# Side-chain chemistry at an antibody interface with elongation factor 1-beta

The site on elongation factor 1-beta from a Thermoplasmatota archaeon poses a mixed chemical problem: a binder must cover hydrophobic side chains while accommodating the charged and polar groups on neighboring loops and strands. The binder here is an antibody Fv. All structures and binding changes are computed, not measured.

Target: MSEVMMVYKVMPDGTESDLDHIKREIKKTVEKHGTFKGSSEEKVAFGLKAIVAKLVVPDEGGIVDKIEEELKGIEEVQSVSAEDVTLID

Starting Fv: VH: EVQLQQSGPELVKPGASVKISCKTSGYSDALQYDYWVKQSLGKSLEWIGGNDIKSDKITYKQFFKGKATLTVDKSSSTAYMELRSLTSEDSAVYYCARAEITPHTQRSFWGQGTSVTVSS VL: DIVMTQSQKFMSTSVGDRVSVTCKSSQNVDDVVAWYQQKPGQSPKALIYSASNRQSGVPDHFTGSGSGTDFTLTISNVQSADLAEYFCQQTDELPSTFGGGTKLEIK

The predicted pose of the binder on its target:
Amino acid sequence: MSEVMMVYKVMPDGTESDLDHIKREIKKTVEKHGTFKGSSEEKVAFGLKAIVAKLVVPDEGGIVDKIEEELKGIEEVQSVSAEDVTLID
Amino acid sequence: EVQLQQSGPELVKPGASVKISCKTSGYSDALQYDYWVKQSLGKSLEWIGGNDIKSDKITYKQFFKGKATLTVDKSSSTAYMELRSLTSEDSAVYYCARAEITPHTQRSFWGQGTSVTVSS
Amino acid sequence: DIVMTQSQKFMSTSVGDRVSVTCKSSQNVDDVVAWYQQKPGQSPKALIYSASNRQSGVPDHFTGSGSGTDFTLTISNVQSADLAEYFCQQTDELPSTFGGGTKLEIK
Repeated sequence: MSEVMMVYKVMPDGTESDLDHIKREIKKTVEKHGTFKGSSEEKVAFGLKAIVAKLVVPDEGGIVDKIEEELKGIEEVQSVSAEDVTLID
Repeated sequence: EVQLQQSGPELVKPGASVKISCKTSGYSDALQYDYWVKQSLGKSLEWIGGNDIKSDKITYKQFFKGKATLTVDKSSSTAYMELRSLTSEDSAVYYCARAEITPHTQRSFWGQGTSVTVSS
Repeated sequence: DIVMTQSQKFMSTSVGDRVSVTCKSSQNVDDVVAWYQQKPGQSPKALIYSASNRQSGVPDHFTGSGSGTDFTLTISNVQSADLAEYFCQQTDELPSTFGGGTKLEIK
């Protein structure tokens, strides 16, 4: 069964957002579908940081969009973007 | 498109206060960070303070604490900066600005500026 | 606060030239730097964000580069309309800070 490595960038809804909480919710969301590989913070502007999350899931049709929509549902998340999608043999 | 419209020029006496308005219009689904900038004649731009649109917390550059007070009226989409105890050092053009931020882009928009002249 | 230094306050150039405006931060700011153009009597206009990305609508002869502490705005094939003052800004840490500006003049 093929797997996909994905990288998502998650933007909080403000400079006061609880990044540790968002990271925990990202992990919980990802683990419903596959393996969470980690997250990191990336500086954006004006004290705002984005969360970059890496994961590996089974290659299923629509999986990128499904996970994106679930991540958008996390409290204090403004937006989500899939930054990289790489098929793993 | 976001537009920022500032209140008109002010000619004031030393010791007075002035309150500058900045009304935003236009819809955006991006994260929005608003801030104020001072520019004295022939000099650089000085960041005064700012906040993201969702937060009640205002961050000030230390030099401007006690000089400037930033407030927001969310119902009218209008931000205000009050400058108190004016001296000739406060004569400048003051700008409001907004940064709109998404994972892929940033866009900055500036008001037209408000000239404040403190007469001797 | 982070100090942004534009070591040249004035630069002279000719139409068609390539010119580079430099900016140095007092500490690492990664790539969290913006560039602005200000023509006389006008508000600043954003050119570059995140050191190297042009804002929508900015001509492609403006190029930003650098990371860490050293940043450059390059203007290729300078045009009359490019005669302005240019400012860098770090937005990595609050309070945000601007460079002192570089005035670009034509001979």

Binder residues carry the prefix H: (heavy chain) or L: (light chain), and target residues carry none. Numbering runs sequentially along each chain rather than following an antibody scheme.

Initially, H:Tyr33, H:Tyr35, H:Ala99, L:Thr91 and L:Leu94 surround the target's Phe46, while salt bridges engage Asp13, Glu16 and Lys43. Each variant is made from, and compared with, the best design so far, called the working design.

## 1. L:D31K

L:D31K produces essentially unaltered predicted binding. Neither aspartate nor lysine at this CDR-L1 position makes a steady target contact, which may explain why the charge reversal is tolerated. The mutation is not kept.

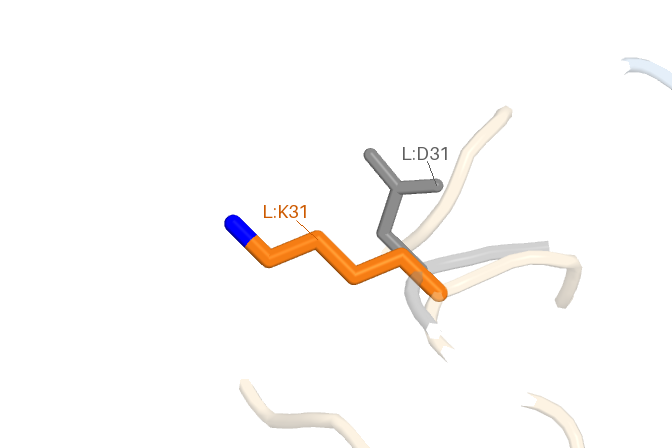
L:D31K is shown with the old side chain gray and the new one orange; target residues, otherwise blue, are too distant to be drawn. Here and below, any dashes link polar atoms that lie close in one sampled model; the text goes by what most predictions agree on, which may be fewer bonds.

## 2. L:T91P

According to the prediction, L:T91P makes the Fv worse at holding the target. Proline in CDR-L3 retains threonine's packing against Ala45 and Phe46 and its backbone hydrogen bond to Phe46. Elsewhere, some packing is gained, but the H:Lys54 salt bridge to Asp13 disappears. The ring may strain the loop, although the local contacts do not show this. Threonine stays.

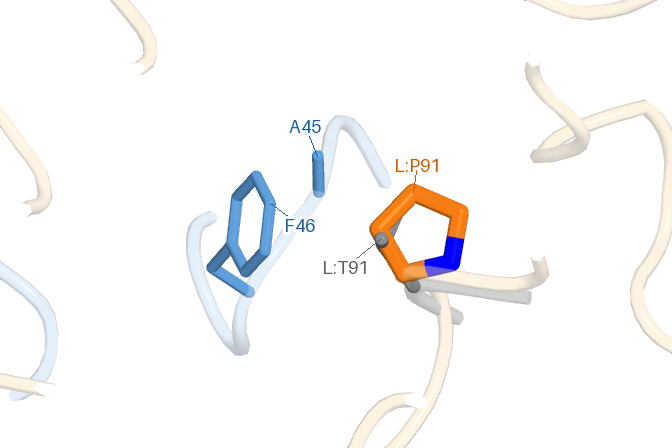
L:T91P is shown beside target Ala45 and Phe46.

## 3. L:D92N

Predicted affinity is roughly flat for L:D92N. The CDR-L3 aspartate packs against Lys43 and pairs with its charge, whereas neutral asparagine only grazes it. L:Asp30 also loses its salt bridge to Lys43, so these ion pairs appear to contribute little net binding. The working design is unchanged.

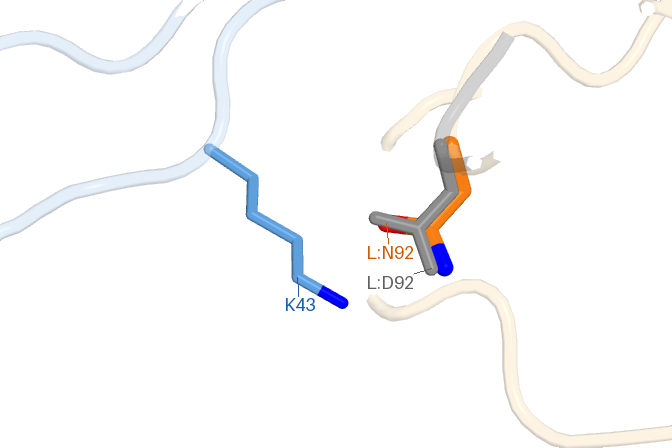
L:D92N is shown beside target Lys43.

## 4. H:K54L + L:S96Y

When H:K54L + L:S96Y is introduced into the working design, modelled binding holds steady. Leucine in CDR-H2 still touches Asp13 but cannot form lysine's salt bridge. In CDR-L3, where serine scarcely reaches Phe46, tyrosine packs against it and hydrogen-bonds to the Phe46 and Gly47 backbone. Gains and losses may cancel, and neither mutation is kept.

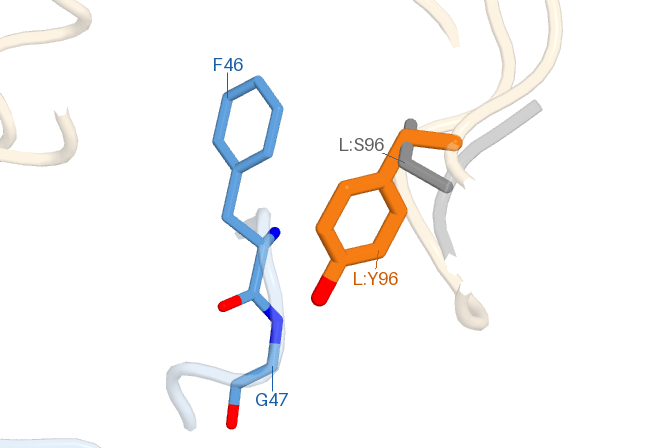
L:S96Y is shown with target Phe46 and Gly47.

## 5. H:D29E

The H:D29E variant is predicted to bind about as well as the working design. This CDR-H1 residue hydrogen-bonds to Gln78 through its backbone, an interaction that survives lengthening the side chain. Aspartate stays.

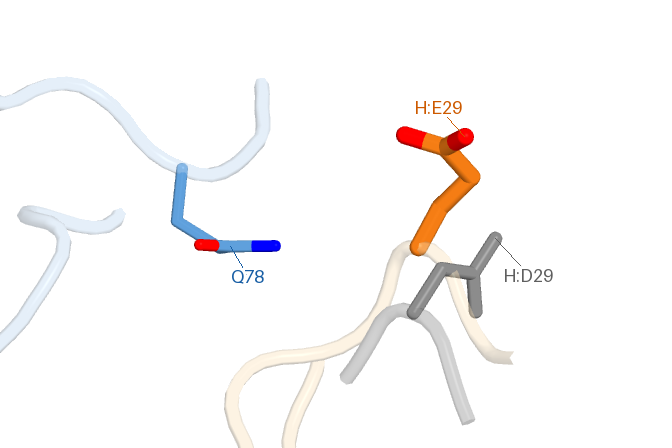
H:D29E is shown beside target Gln78.

## 6. H:S55E + L:T91I

When H:S55E + L:T91I is introduced, the computed complex is weaker. Isoleucine preserves threonine's contacts with Ala45 and Phe46. In CDR-H2, a serine that brushes Glu16 becomes a glutamate lying against Gly14. Repulsion from nearby Asp13 and Glu16 is plausible, but this variant cannot separate the two mutations. Both are discarded.

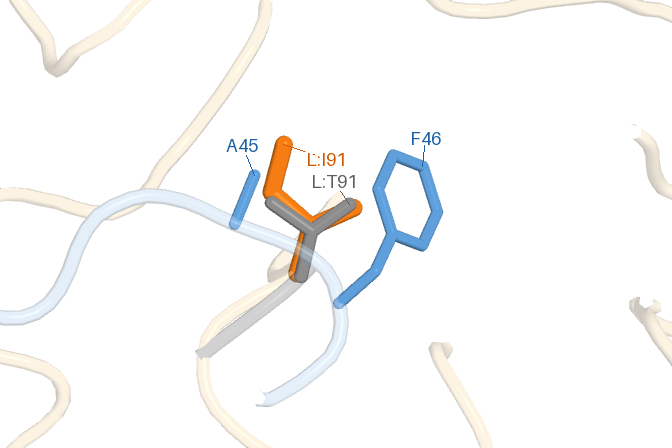
L:T91I is shown with target Ala45 and Phe46.

## 7. L:L94R

L:L94R produces tighter predicted binding. Leucine at this CDR-L3 position only packs against Phe46. Arginine keeps that contact, adds hydrogen bonds to Thr15 and the Phe46 backbone, and forms a salt bridge with Glu16. Its aliphatic stem and cationic tip probably suit this boundary between aromatic and acidic surfaces. The variant becomes the working design.

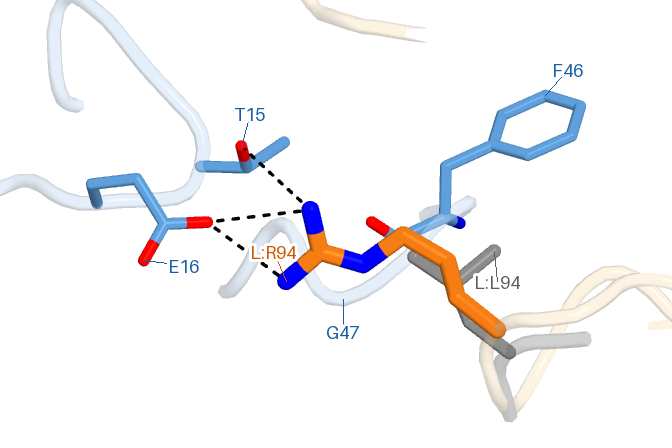
L:L94R is shown with target Thr15, Glu16, Phe46 and Gly47.

## 8. H:D52F

By the prediction, H:D52F leaves the Fv no better or worse at holding the target. The CDR-H2 aspartate hydrogen-bonds to the side chain and backbone of Thr15. Phenylalanine gives up those bonds, still lies against Gly14 and Thr15, and reaches Phe46 and Leu48. Hydrophobic contact may compensate for the polar loss. The mutation is not kept.

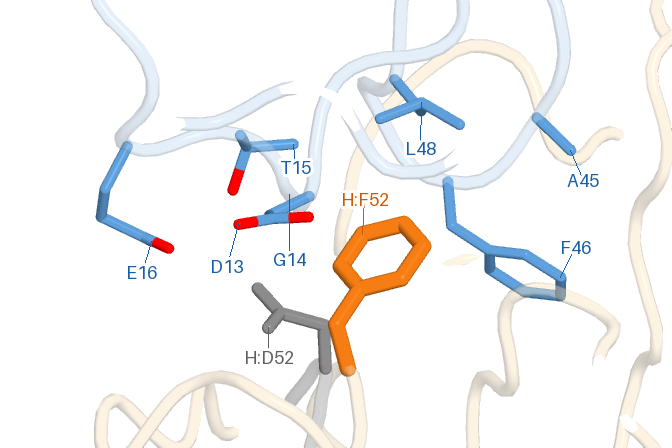
H:D52F is shown among target residues including Gly14, Thr15, Phe46 and Leu48.

## 9. H:D29E

Predicted affinity stays level when H:D29E is tested in the L:Arg94 background. The backbone hydrogen bond to Gln78 again persists, while H:Lys54 exchanges a hydrogen bond to Gln78 for a salt bridge with Asp13. Either acid seems to serve, and aspartate is retained.

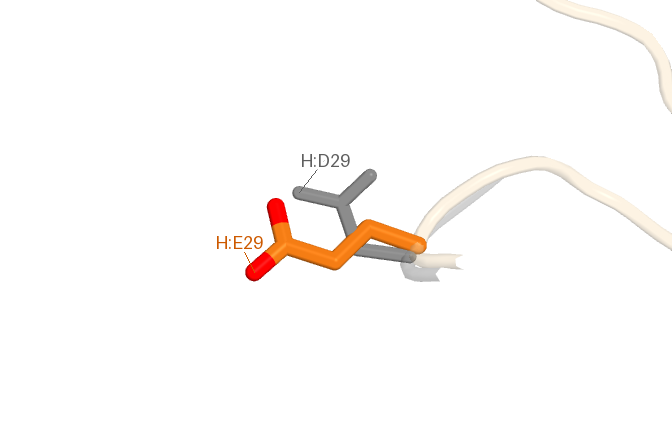
H:D29E is shown with no target residue near enough to be drawn.

## 10. H:Y33K + H:A99N

When H:Y33K + H:A99N enters the working design, modelled binding declines. Both positions, in CDR-H1 and CDR-H3 respectively, still touch Phe46. However, lysine lacks tyrosine's contact with Thr15, and H:Asp52 loses its hydrogen bonds to that residue. A charge and an amide may line the Phe46 pocket less well than a ring and a methyl group, though their individual effects are unresolved. Neither is kept.

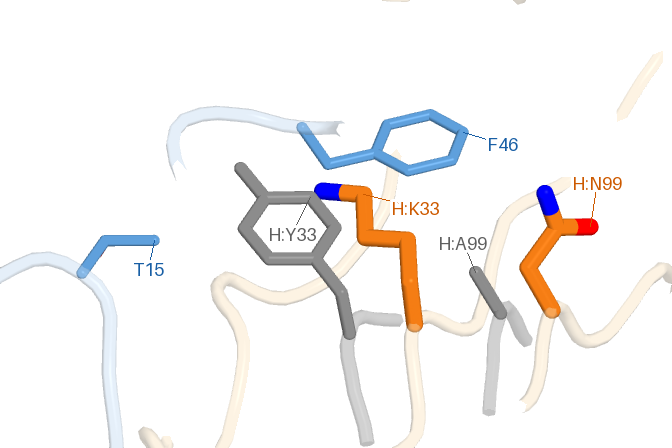
H:Y33K + H:A99N is shown with target Thr15 and Phe46.

## 11. L:D92E

The L:D92E variant is expected to be about as good a binder as the working design. Glutamate reproduces aspartate's packing and salt bridge with Lys43, whose flexible side chain presumably accommodates the extra length. Aspartate stays.

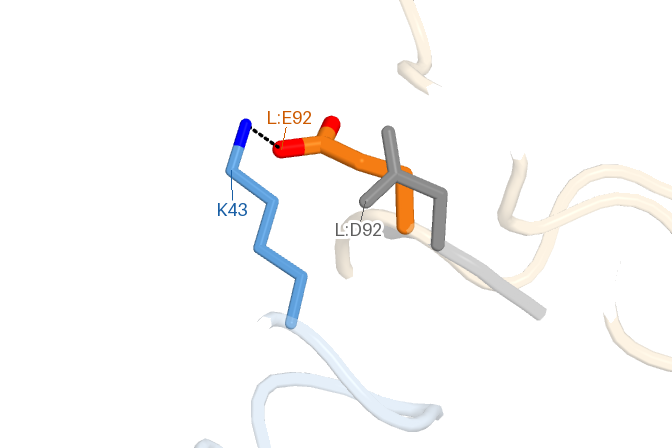
L:D92E is shown beside target Lys43.

## 12. L:T91I

With L:T91I introduced alone, the computed complex is about as tight as before. Isoleucine, β-branched like threonine, maintains the packing against Ala45 and Phe46 and the backbone bond to Phe46. This points toward H:S55E as the liability in variant 6, although the background now differs by L:L94R. Threonine is retained.

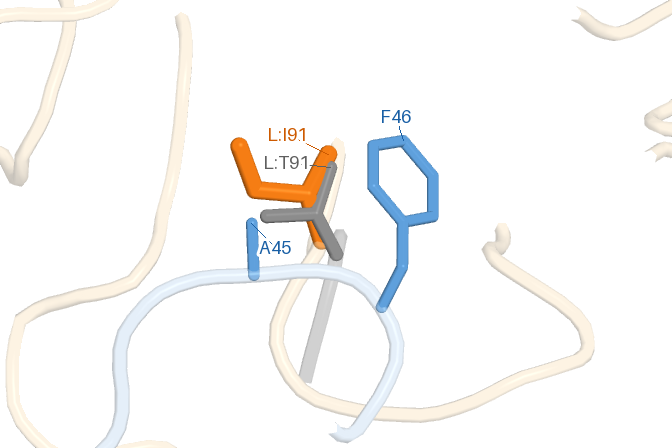
L:T91I is shown beside target Ala45 and Phe46.

## 13. H:A30Q + H:D52S

H:A30Q + H:D52S produces no clear change in predicted binding. Glutamine in CDR-H1, like alanine, only skims Gln78. Serine preserves aspartate's packing against Gly14 and Thr15 and its hydrogen bonds to Thr15, suggesting that these interactions need no negative charge. Neither mutation is carried forward.

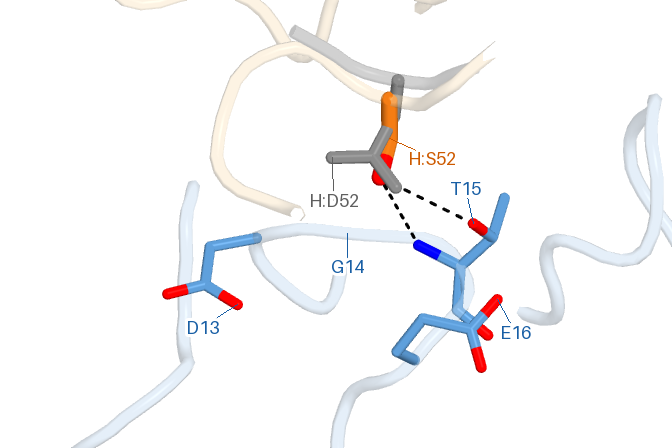
H:D52S is shown with target Asp13, Gly14, Thr15 and Glu16.

## 14. H:P103A

According to the prediction, H:P103A makes the Fv better at holding the target. The CDR-H3 proline rests against the strand residues Lys9, Met11 and Ser81. Alanine keeps only the Met11 packing and the backbone hydrogen bond to Lys9, and further contacts are lost elsewhere. The contacts therefore do not explain the gain; relief of proline's backbone constraint is one possibility. The mutation joins L:L94R in the working design.

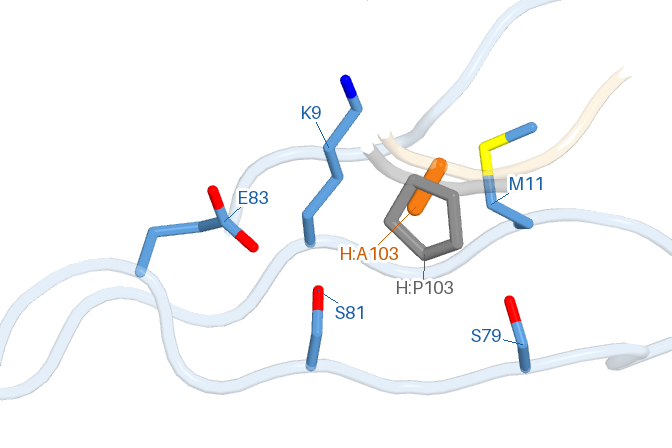
H:P103A is shown with target Lys9, Met11, Ser79, Ser81 and Glu83.

## 15. H:L31A + L:D31K

Predicted affinity rises with H:L31A + L:D31K. In CDR-H1, leucine contacts Gly14 and Leu48, whereas alanine contacts Asp13 and Leu48. H:Asp29 gains a hydrogen bond to Gln78 and H:Ser55 meets Glu16, although CDR-H3 loses some contacts. The smaller side chain may let neighboring loops settle closer. L:Lys31, like the aspartate it replaces, has no steady target contact and is neutral in variant 1. H:L31A is never tested alone, however, so the gain belongs to the pair. Both are carried forward.

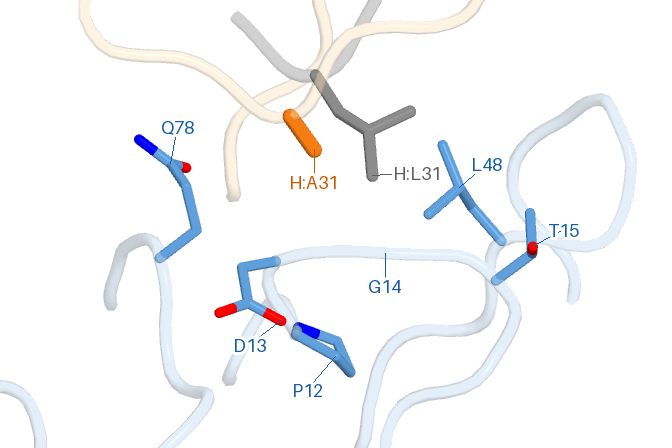
H:L31A is shown among target residues including Asp13, Gly14, Leu48 and Gln78.

## 16. H:D52E

When H:D52E is introduced into the working design, modelled binding declines. Glutamate retains the hydrogen bonds to Thr15 but loses aspartate's packing against Gly14. H:Ala31 also parts from Asp13 and Leu48, and H:Asp29 loses its new bond to Gln78. Since phenylalanine is tolerated in an earlier background, size alone is an unlikely cause; the extended carboxylate may sit poorly beside the target's acidic loop. Aspartate stays.

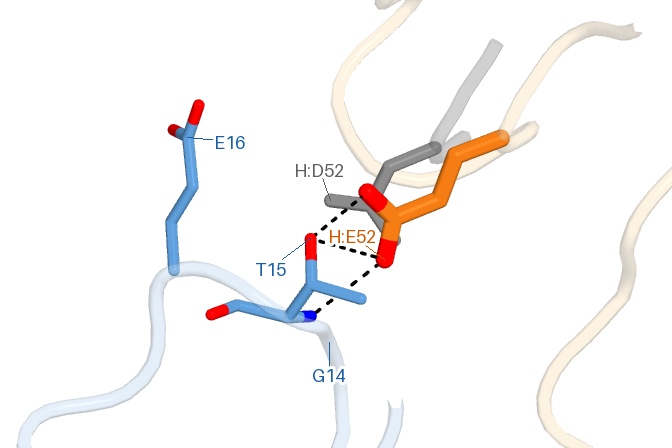
H:D52E is shown with target Gly14, Thr15 and Glu16.

## Final design and preferences of the site

The best design overall carries H:L31A + H:P103A + L:D31K + L:L94R. It is predicted to bind far better than the starting Fv, and its interface is modelled with confidence.

Final Fv: VH: EVQLQQSGPELVKPGASVKISCKTSGYSDAAQYDYWVKQSLGKSLEWIGGNDIKSDKITYKQFFKGKATLTVDKSSSTAYMELRSLTSEDSAVYYCARAEITAHTQRSFWGQGTSVTVSS VL: DIVMTQSQKFMSTSVGDRVSVTCKSSQNVDKVVAWYQQKPGQSPKALIYSASNRQSGVPDHFTGSGSGTDFTLTISNVQSADLAEYFCQQTDERPSTFGGGTKLEIK

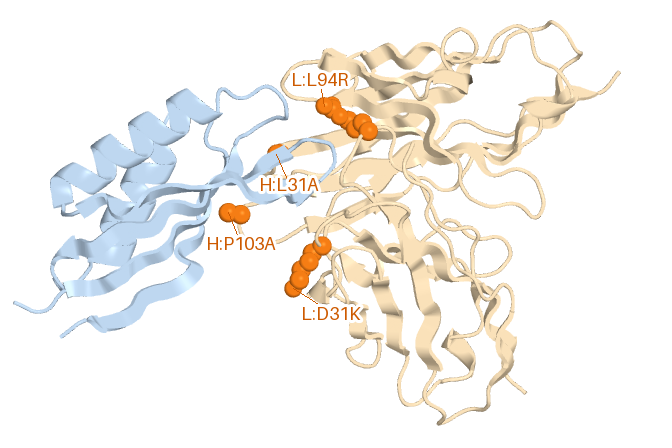
The final complex is shown with the target pale blue, the binder pale orange and the side chains that differ from the start as orange spheres.

The predictions favor an interface centered on Phe46, enclosed by aromatic H:Tyr33 and H:Tyr35, small H:Ala99 and L:Ser96, and β-branched L:Thr91 with its backbone hydrogen bond. At the rim they prefer L:Arg94, which combines packing with hydrogen bonding. Its contacts with Phe46 persist in the final model, whereas those with Thr15 and Glu16 do not.

Small side chains are favored at H:Ala103, against the target's strands, and, in combination with L:Lys31, at H:Ala31 beside Asp13 and Leu48. H:Asp52 engages Thr15, though variants bearing serine or phenylalanine there fare similarly. H:Lys54, H:Lys57 and L:Asp92 complement Asp13, Glu16 and Lys43, yet each salt bridge is lost in some variant without a net predicted penalty.

The predictions disfavor proline in place of L:Thr91, the lysine and asparagine pair around Phe46, and glutamate facing the acidic loop, in place of H:Asp52 and possibly of H:Ser55.